A minibinder against a Thalassomonas type III secretion system chaperone

The starting design is a 63-residue minibinder that lays its first strand alongside a strand of the target, a type III secretion system chaperone from Thalassomonas, and rests its first helix on the neighbouring sheet. All structures and binding outcomes here come from computation, not experiment.

Target sequence: MTEHTTHLQAWLNEMGRQQGTNFTLDEQGRCFIKANDETSLCLFGIAGSDHFYINVELIEVPVTAAENLFKCALSLNLFQQETRGATIAFDDQANMLMLCYSGSYESNSFQDFSNVLNNMIDLTASLKPQLQESLSDHAQGSAPLQETAPFMHEGGLRL

Starting binder: MSFFVLNISEEEFRRNAERWAREAARMLGEDPEGIEVVEIRREGDQLIAYFNDGSTLIAALRR

Binder Phe4 and Leu6 form backbone hydrogen bonds with target Phe32 and Lys34, and their side chains lie against target Phe23. From the binder helix, Met27 reaches a patch that includes target Phe32, Cys42 and Met98, while Glu23 forms a salt bridge with target Lys34. Each step modifies the best design so far and is compared with it.

Step 1. With Val5→Leu/Ala24→Gly/Leu28→Met, predicted binding weakens sharply. Leu5 still meets target Lys34, but Gly24 almost loses target Phe32, and Met28 trades target Cys42 for Phe32. Glycine removes packing surface and tends to loosen a helix, which may contribute, although the swaps are not tested separately.

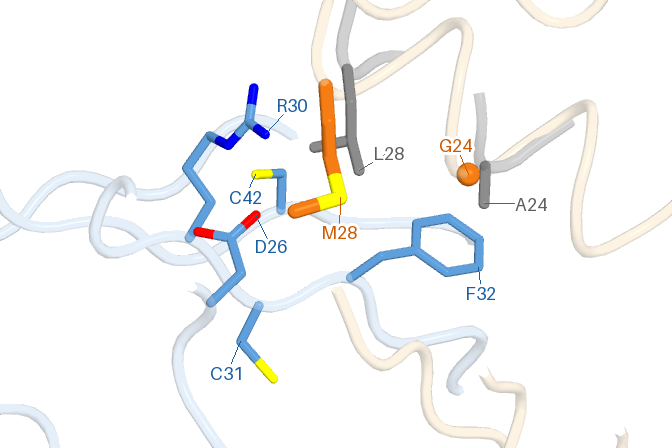
Leu28→Met and Ala24→Gly near target Arg30, Phe32 and Cys42, with old side chains gray, new ones orange and target residues blue. Each close-up shows one of several predicted models, with close polar atoms joined by dashes; the text follows the consensus of the predictions, so the two can differ.

Step 2. The Leu28→Ile variant is predicted to bind less tightly than the best design so far, still the starting one. This helix position keeps its backbone hydrogen bond and packing with target Arg30 but no longer reaches target Cys42, and binder Leu6 and Asn7 lose target Ala35. Because the two side chains are isomers, shape is the likely cause.

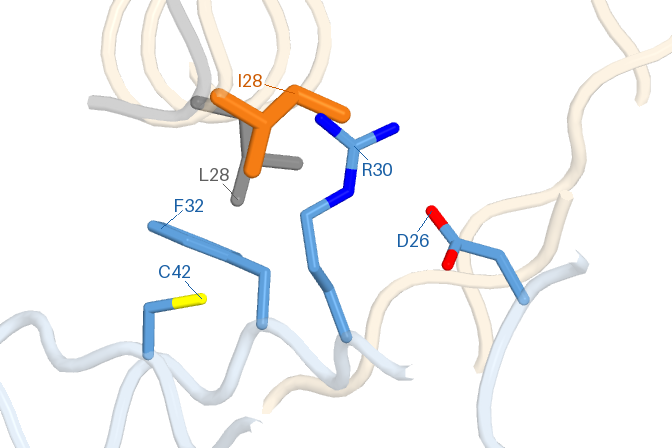
Leu28→Ile beside target Arg30, Phe32 and Cys42.

Step 3. Against the target, the Met1→Asp/Asn7→Trp/Glu23→Met variant is predicted to perform far worse. No reliable bound arrangement emerges, so its contacts cannot be read. The original residues touch target Asp26, Ala35 and Lys34, respectively. Placing an acid near Asp26 and removing the charged partner of Lys34 are both plausible liabilities.

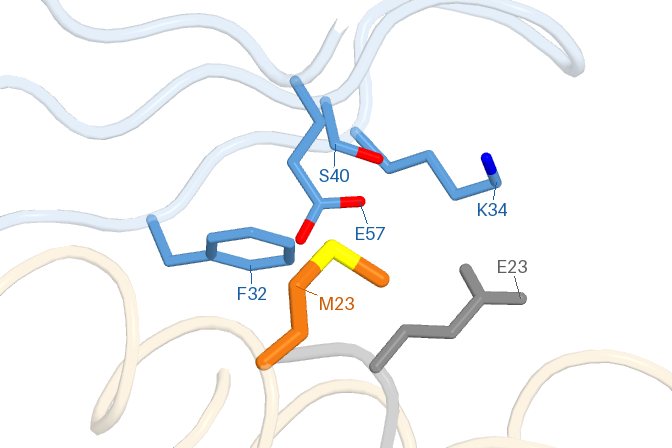
Glu23→Met with target Phe32, Lys34, Ser40 and Glu57.

Step 4. The computed effect of Phe4→Val is a large loss of binding. Valine preserves the strand's backbone hydrogen bonds and still touches target Phe23, but gives up target Asn22 and Cys31. Strand pairing alone appears insufficient without the broad ring to cover this surface.

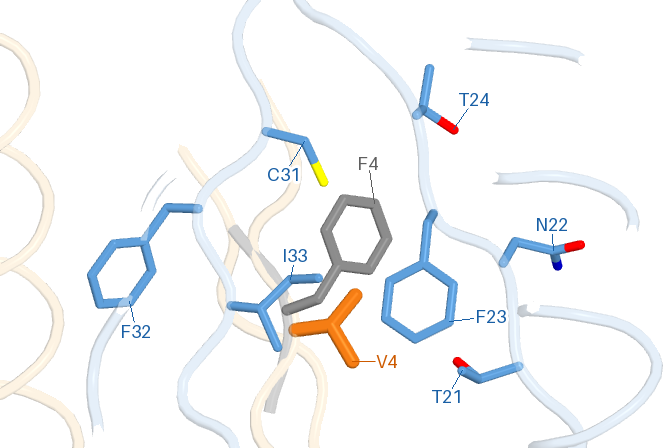
Phe4→Val among target Asn22, Phe23, Cys31 and Phe32.

Step 5. With Gln46→Asn, predicted binding improves. On the binder's third strand, glutamine hydrogen-bonds to target Thr21; asparagine keeps that bond and adds one to the backbone of target Gly20. Binder Ala60 also comes to rest on Thr21. The shorter amide seems better placed for this loop, and the swap is carried forward.

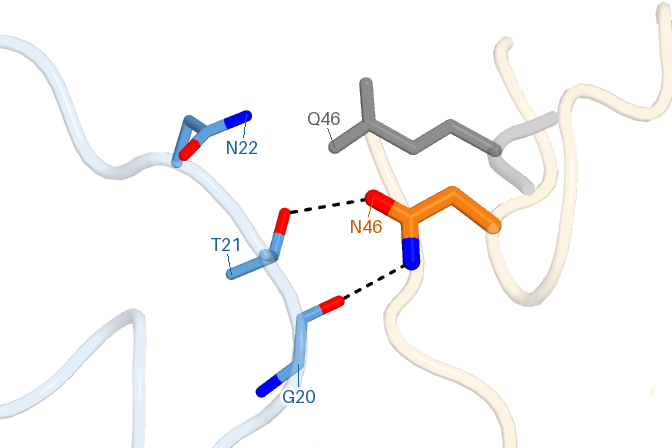
Gln46→Asn next to target Gly20, Thr21 and Asn22.

Step 6. The Phe4→Ser/Val5→Ala/Asn46→Gly variant is expected to bind far less tightly. The binder shifts on the target. Ser4 gains a hydrogen bond to the backbone of target Asn22 but loses target Cys31 and Ile33, Ala5 only grazes target Lys34, and Gly46 makes no lasting contact. All three swaps trim interface side chains, and their shares of the loss are unresolved.

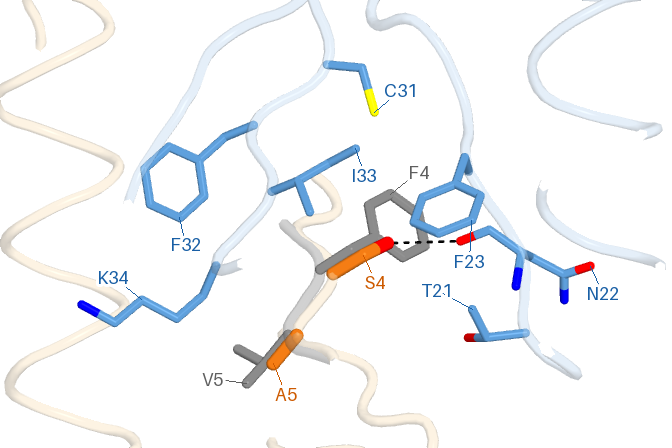
Phe4→Ser and Val5→Ala with target Asn22, Phe23, Ile33 and Lys34.

Step 7. The Asn46→His variant performs far worse in the prediction. Histidine retains the bond to the backbone of target Gly20 but loses the one to target Thr21, and binder Ala60 also leaves Thr21. Together with the glutamine result, this suggests that the loop favors a compact side chain able to make both bonds.

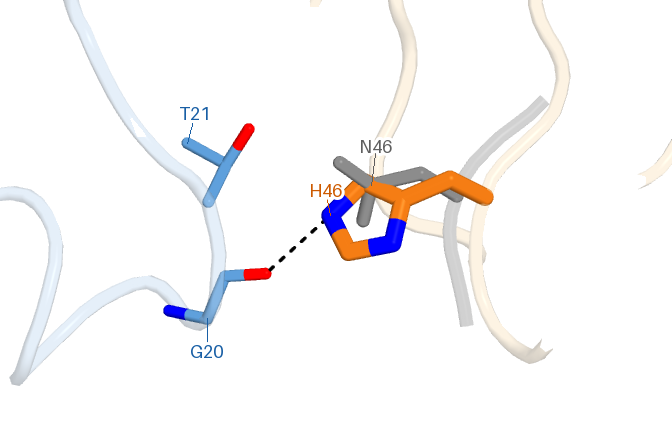
Asn46→His beside target Gly20 and Thr21.

Step 8. Under Phe3→Ser/Phe4→Leu/Glu23→Leu, modelled engagement of the target falls steeply. Ser3 still touches target Phe32, but Leu4 loses target Asn22, Cys31 and Ile33. Leu23 exchanges the salt bridge to target Lys34 for packing on target Phe32 and Ser40. The new nonpolar contacts apparently cannot offset the combined removal of two rings and a charge pair.

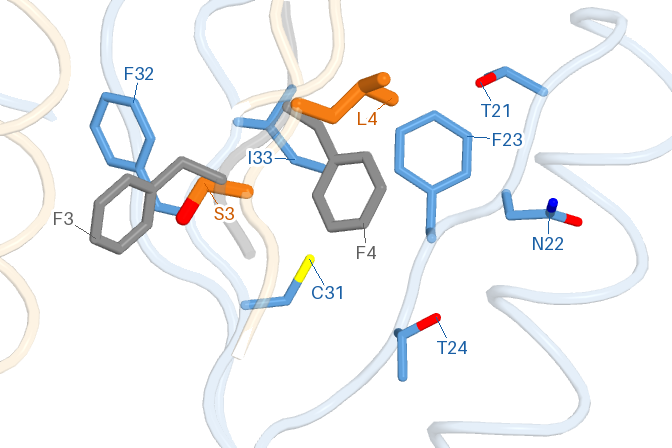
Phe4→Leu and Phe3→Ser with target Phe23, Cys31, Phe32 and Ile33.

Step 9. With Ile58→Thr, predicted binding weakens. Both residues, on the binder's fourth strand, only brush target Thr21, so the contacts do not explain the decline.

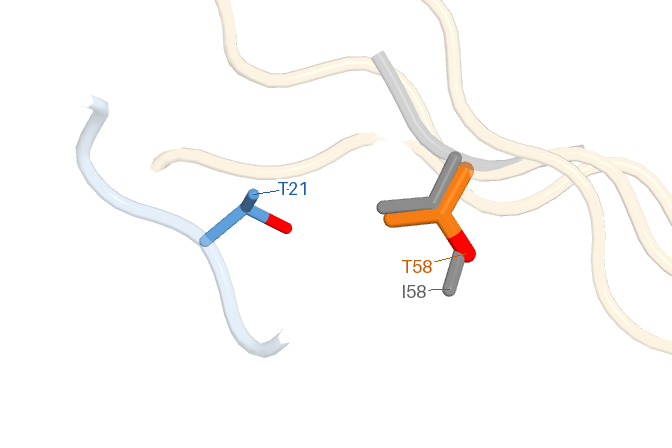
Ile58→Thr near target Thr21.

Step 10. The Trp20→Tyr variant is predicted to bind more tightly than the best design so far. Tyrosine keeps the helix packed against target Lys34 and adds a hydrogen bond to target Asp37. A ring tipped with a hydroxyl plausibly suits a site that pairs a lysine's aliphatic stem with a nearby carboxylate. Tyr20 is carried forward with Asn46.

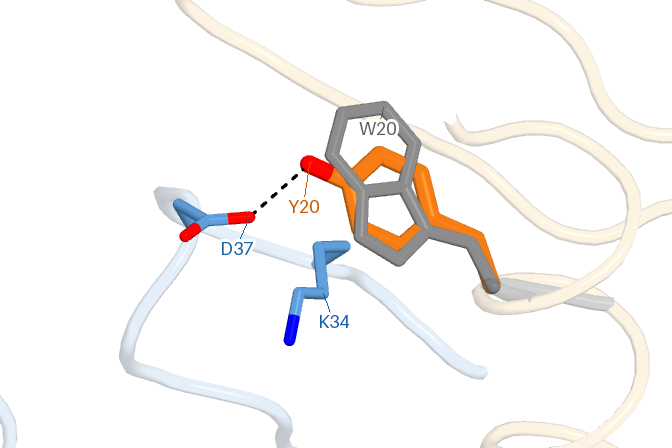
Trp20→Tyr with target Lys34 and Asp37.

Step 11. The Phe3→Ala/Leu6→Gly/Leu28→Tyr variant is computed to perform far worse. Ala3 still meets target Phe32, and Tyr28 adds contacts with target Cys31 and Phe32 while keeping Cys42. However, Gly6 loses all packing on target Gln19, Phe23 and Ile33, the binder moves, and binder Arg19 and Tyr20 release target Asp37. Either the stripped strand or the bulkier helix residue could drive the movement.

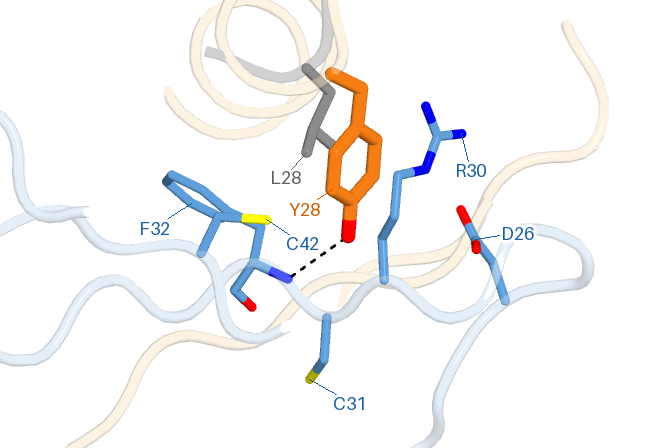
Leu28→Tyr among target Arg30, Cys31, Phe32 and Cys42.

Step 12. Phe4→Leu greatly reduces predicted engagement. Leucine keeps the backbone pairing and touches target Thr21 and Phe23, but loses target Asn22, Thr24, Cys31 and Ile33. Binder Asn46 also loses both its hydrogen bonds. Even a sizeable hydrophobic residue seems unable to replace the flat ring, and this swap alone could account for the loss in step 8.

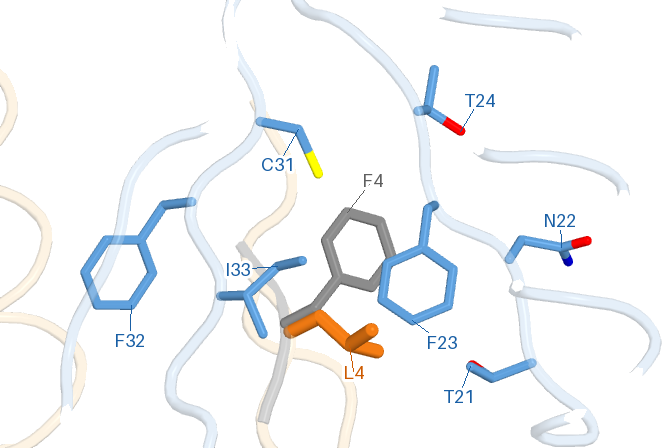
Phe4→Leu with target Thr21, Phe23, Cys31 and Ile33.

Step 13. With Met1→Phe/Arg26→Tyr/Leu28→Phe, modelled binding weakens sharply. Phe1 scarcely reaches target Asp26, while Tyr26 gains a hydrogen bond to the backbone of target Ala94. Phe28 loses target Cys42 and the backbone bond to target Arg30, and binder Arg19 and Tyr20 again release target Asp37. The added bulk may unseat the helix, though no single swap can be blamed.

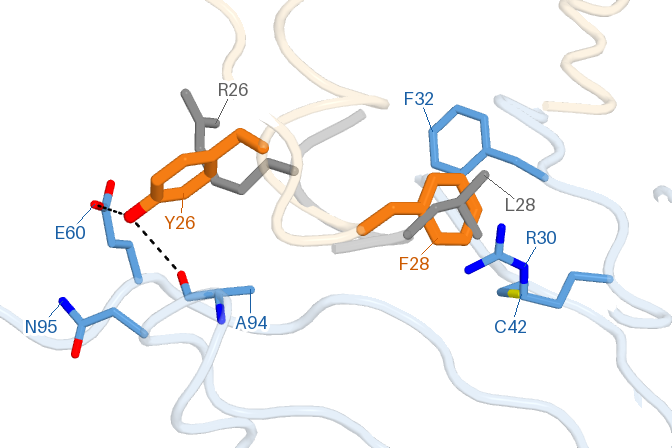
Leu28→Phe and Arg26→Tyr with target Arg30, Phe32, Glu60 and Ala94.

Step 14. The Arg26→Gly variant is predicted to bind much less tightly. Packing on target Ala94 disappears, and the neighbouring binder Met27 loses target Cys42, Asn55 and Met98. Arginine may therefore help to seat Met27, either through its own contact or by keeping the helix firmer than glycine does.

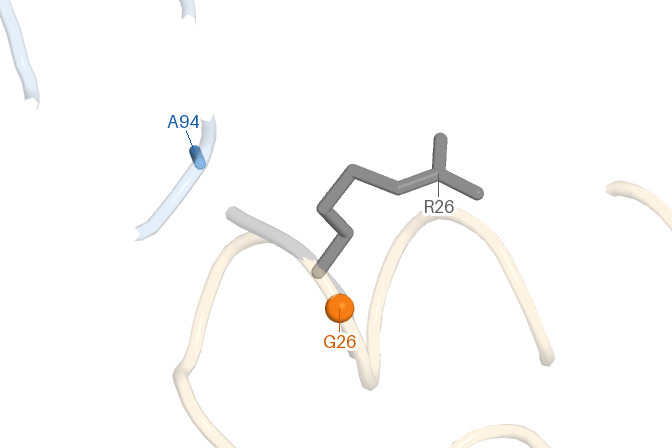
Arg26→Gly near target Ala94.

Step 15. The Phe3→Tyr/Leu6→Val/Ile48→Val variant is expected to perform better than the best design so far. Tyr3 maintains packing on target Phe32. Val6 keeps target Phe23 and the backbone bond to target Lys34, exchanging target Gln19 and Ile33 for Ala35. Position 48 has no persistent target contact before or after. Valine's preference for strands may help, but the contacts do not identify the source of the gain. All three swaps are carried forward.

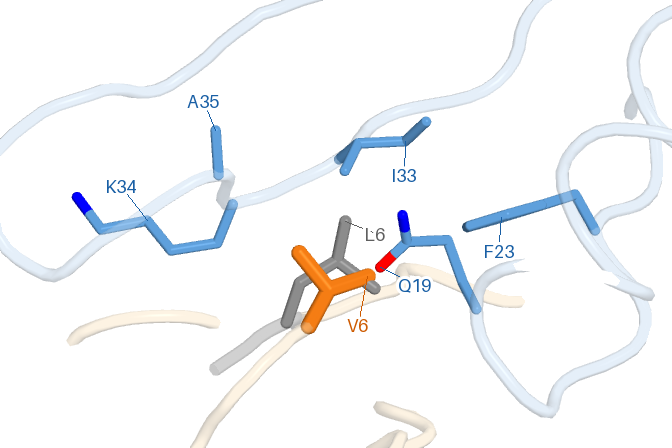
Leu6→Val among target Gln19, Phe23, Ile33, Lys34 and Ala35.

Step 16. Phe4→Ser causes a large drop in predicted engagement. Serine hydrogen-bonds to the backbone of target Asn22 but loses packing on target Cys31 and Ile33, along with the backbone pairing to target Phe32. Binder Arg26 also loses a salt bridge to target Glu60. As with valine and leucine, the likely cause is a surface that the smaller side chain cannot cover.

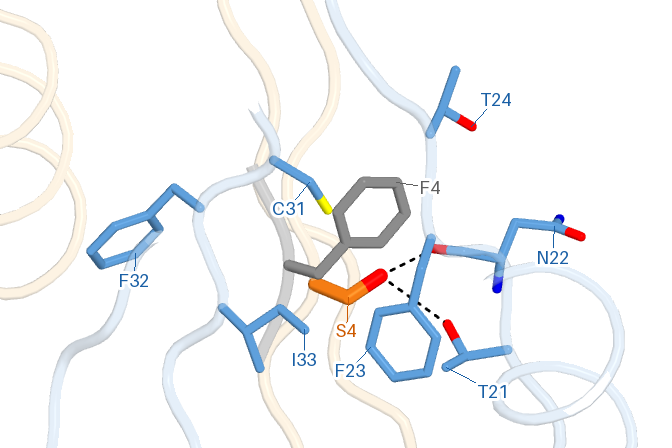
Phe4→Ser with target Asn22, Phe23, Cys31, Phe32 and Ile33.

The best design overall is that of step 15, carrying Phe3→Tyr/Leu6→Val/Trp20→Tyr/Gln46→Asn/Ile48→Val. It is predicted to bind far better than the start, with a confidently modelled interface.

Final binder: MSYFVVNISEEEFRRNAERYAREAARMLGEDPEGIEVVEIRREGDNLVAYFNDGSTLIAALRR

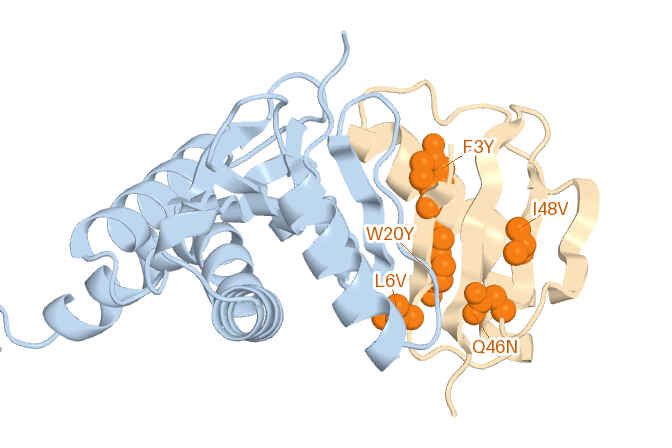
The final complex, with the target pale blue, the binder pale orange and the side chains that differ from the start as orange spheres.

The predictions favor a binder strand paired with target Phe32 and Lys34 and anchored by phenylalanine at position 4, where valine, leucine and serine each cost a great deal. Tyrosine at binder position 3 and valine at 6 fit alongside it, though their benefit is seen only together with Val48.

On the binder helix, the predictions favor Tyr20 to reach both target Lys34 and Asp37, arginine over glycine at 26, and leucine over isoleucine at 28, beside target Arg30 and Cys42. Met27 packs widely but is never varied, and Glu23, the partner of target Lys34, is replaced only in combinations, all of which fare poorly. At binder position 46, asparagine is preferred for bonding to both target Gly20 and Thr21. The changes to avoid are shrinking Phe4, introducing histidine at 46 or threonine at 58 and, on the weaker evidence of combined swaps, placing glycine at other contact positions or a bulky ring at 28.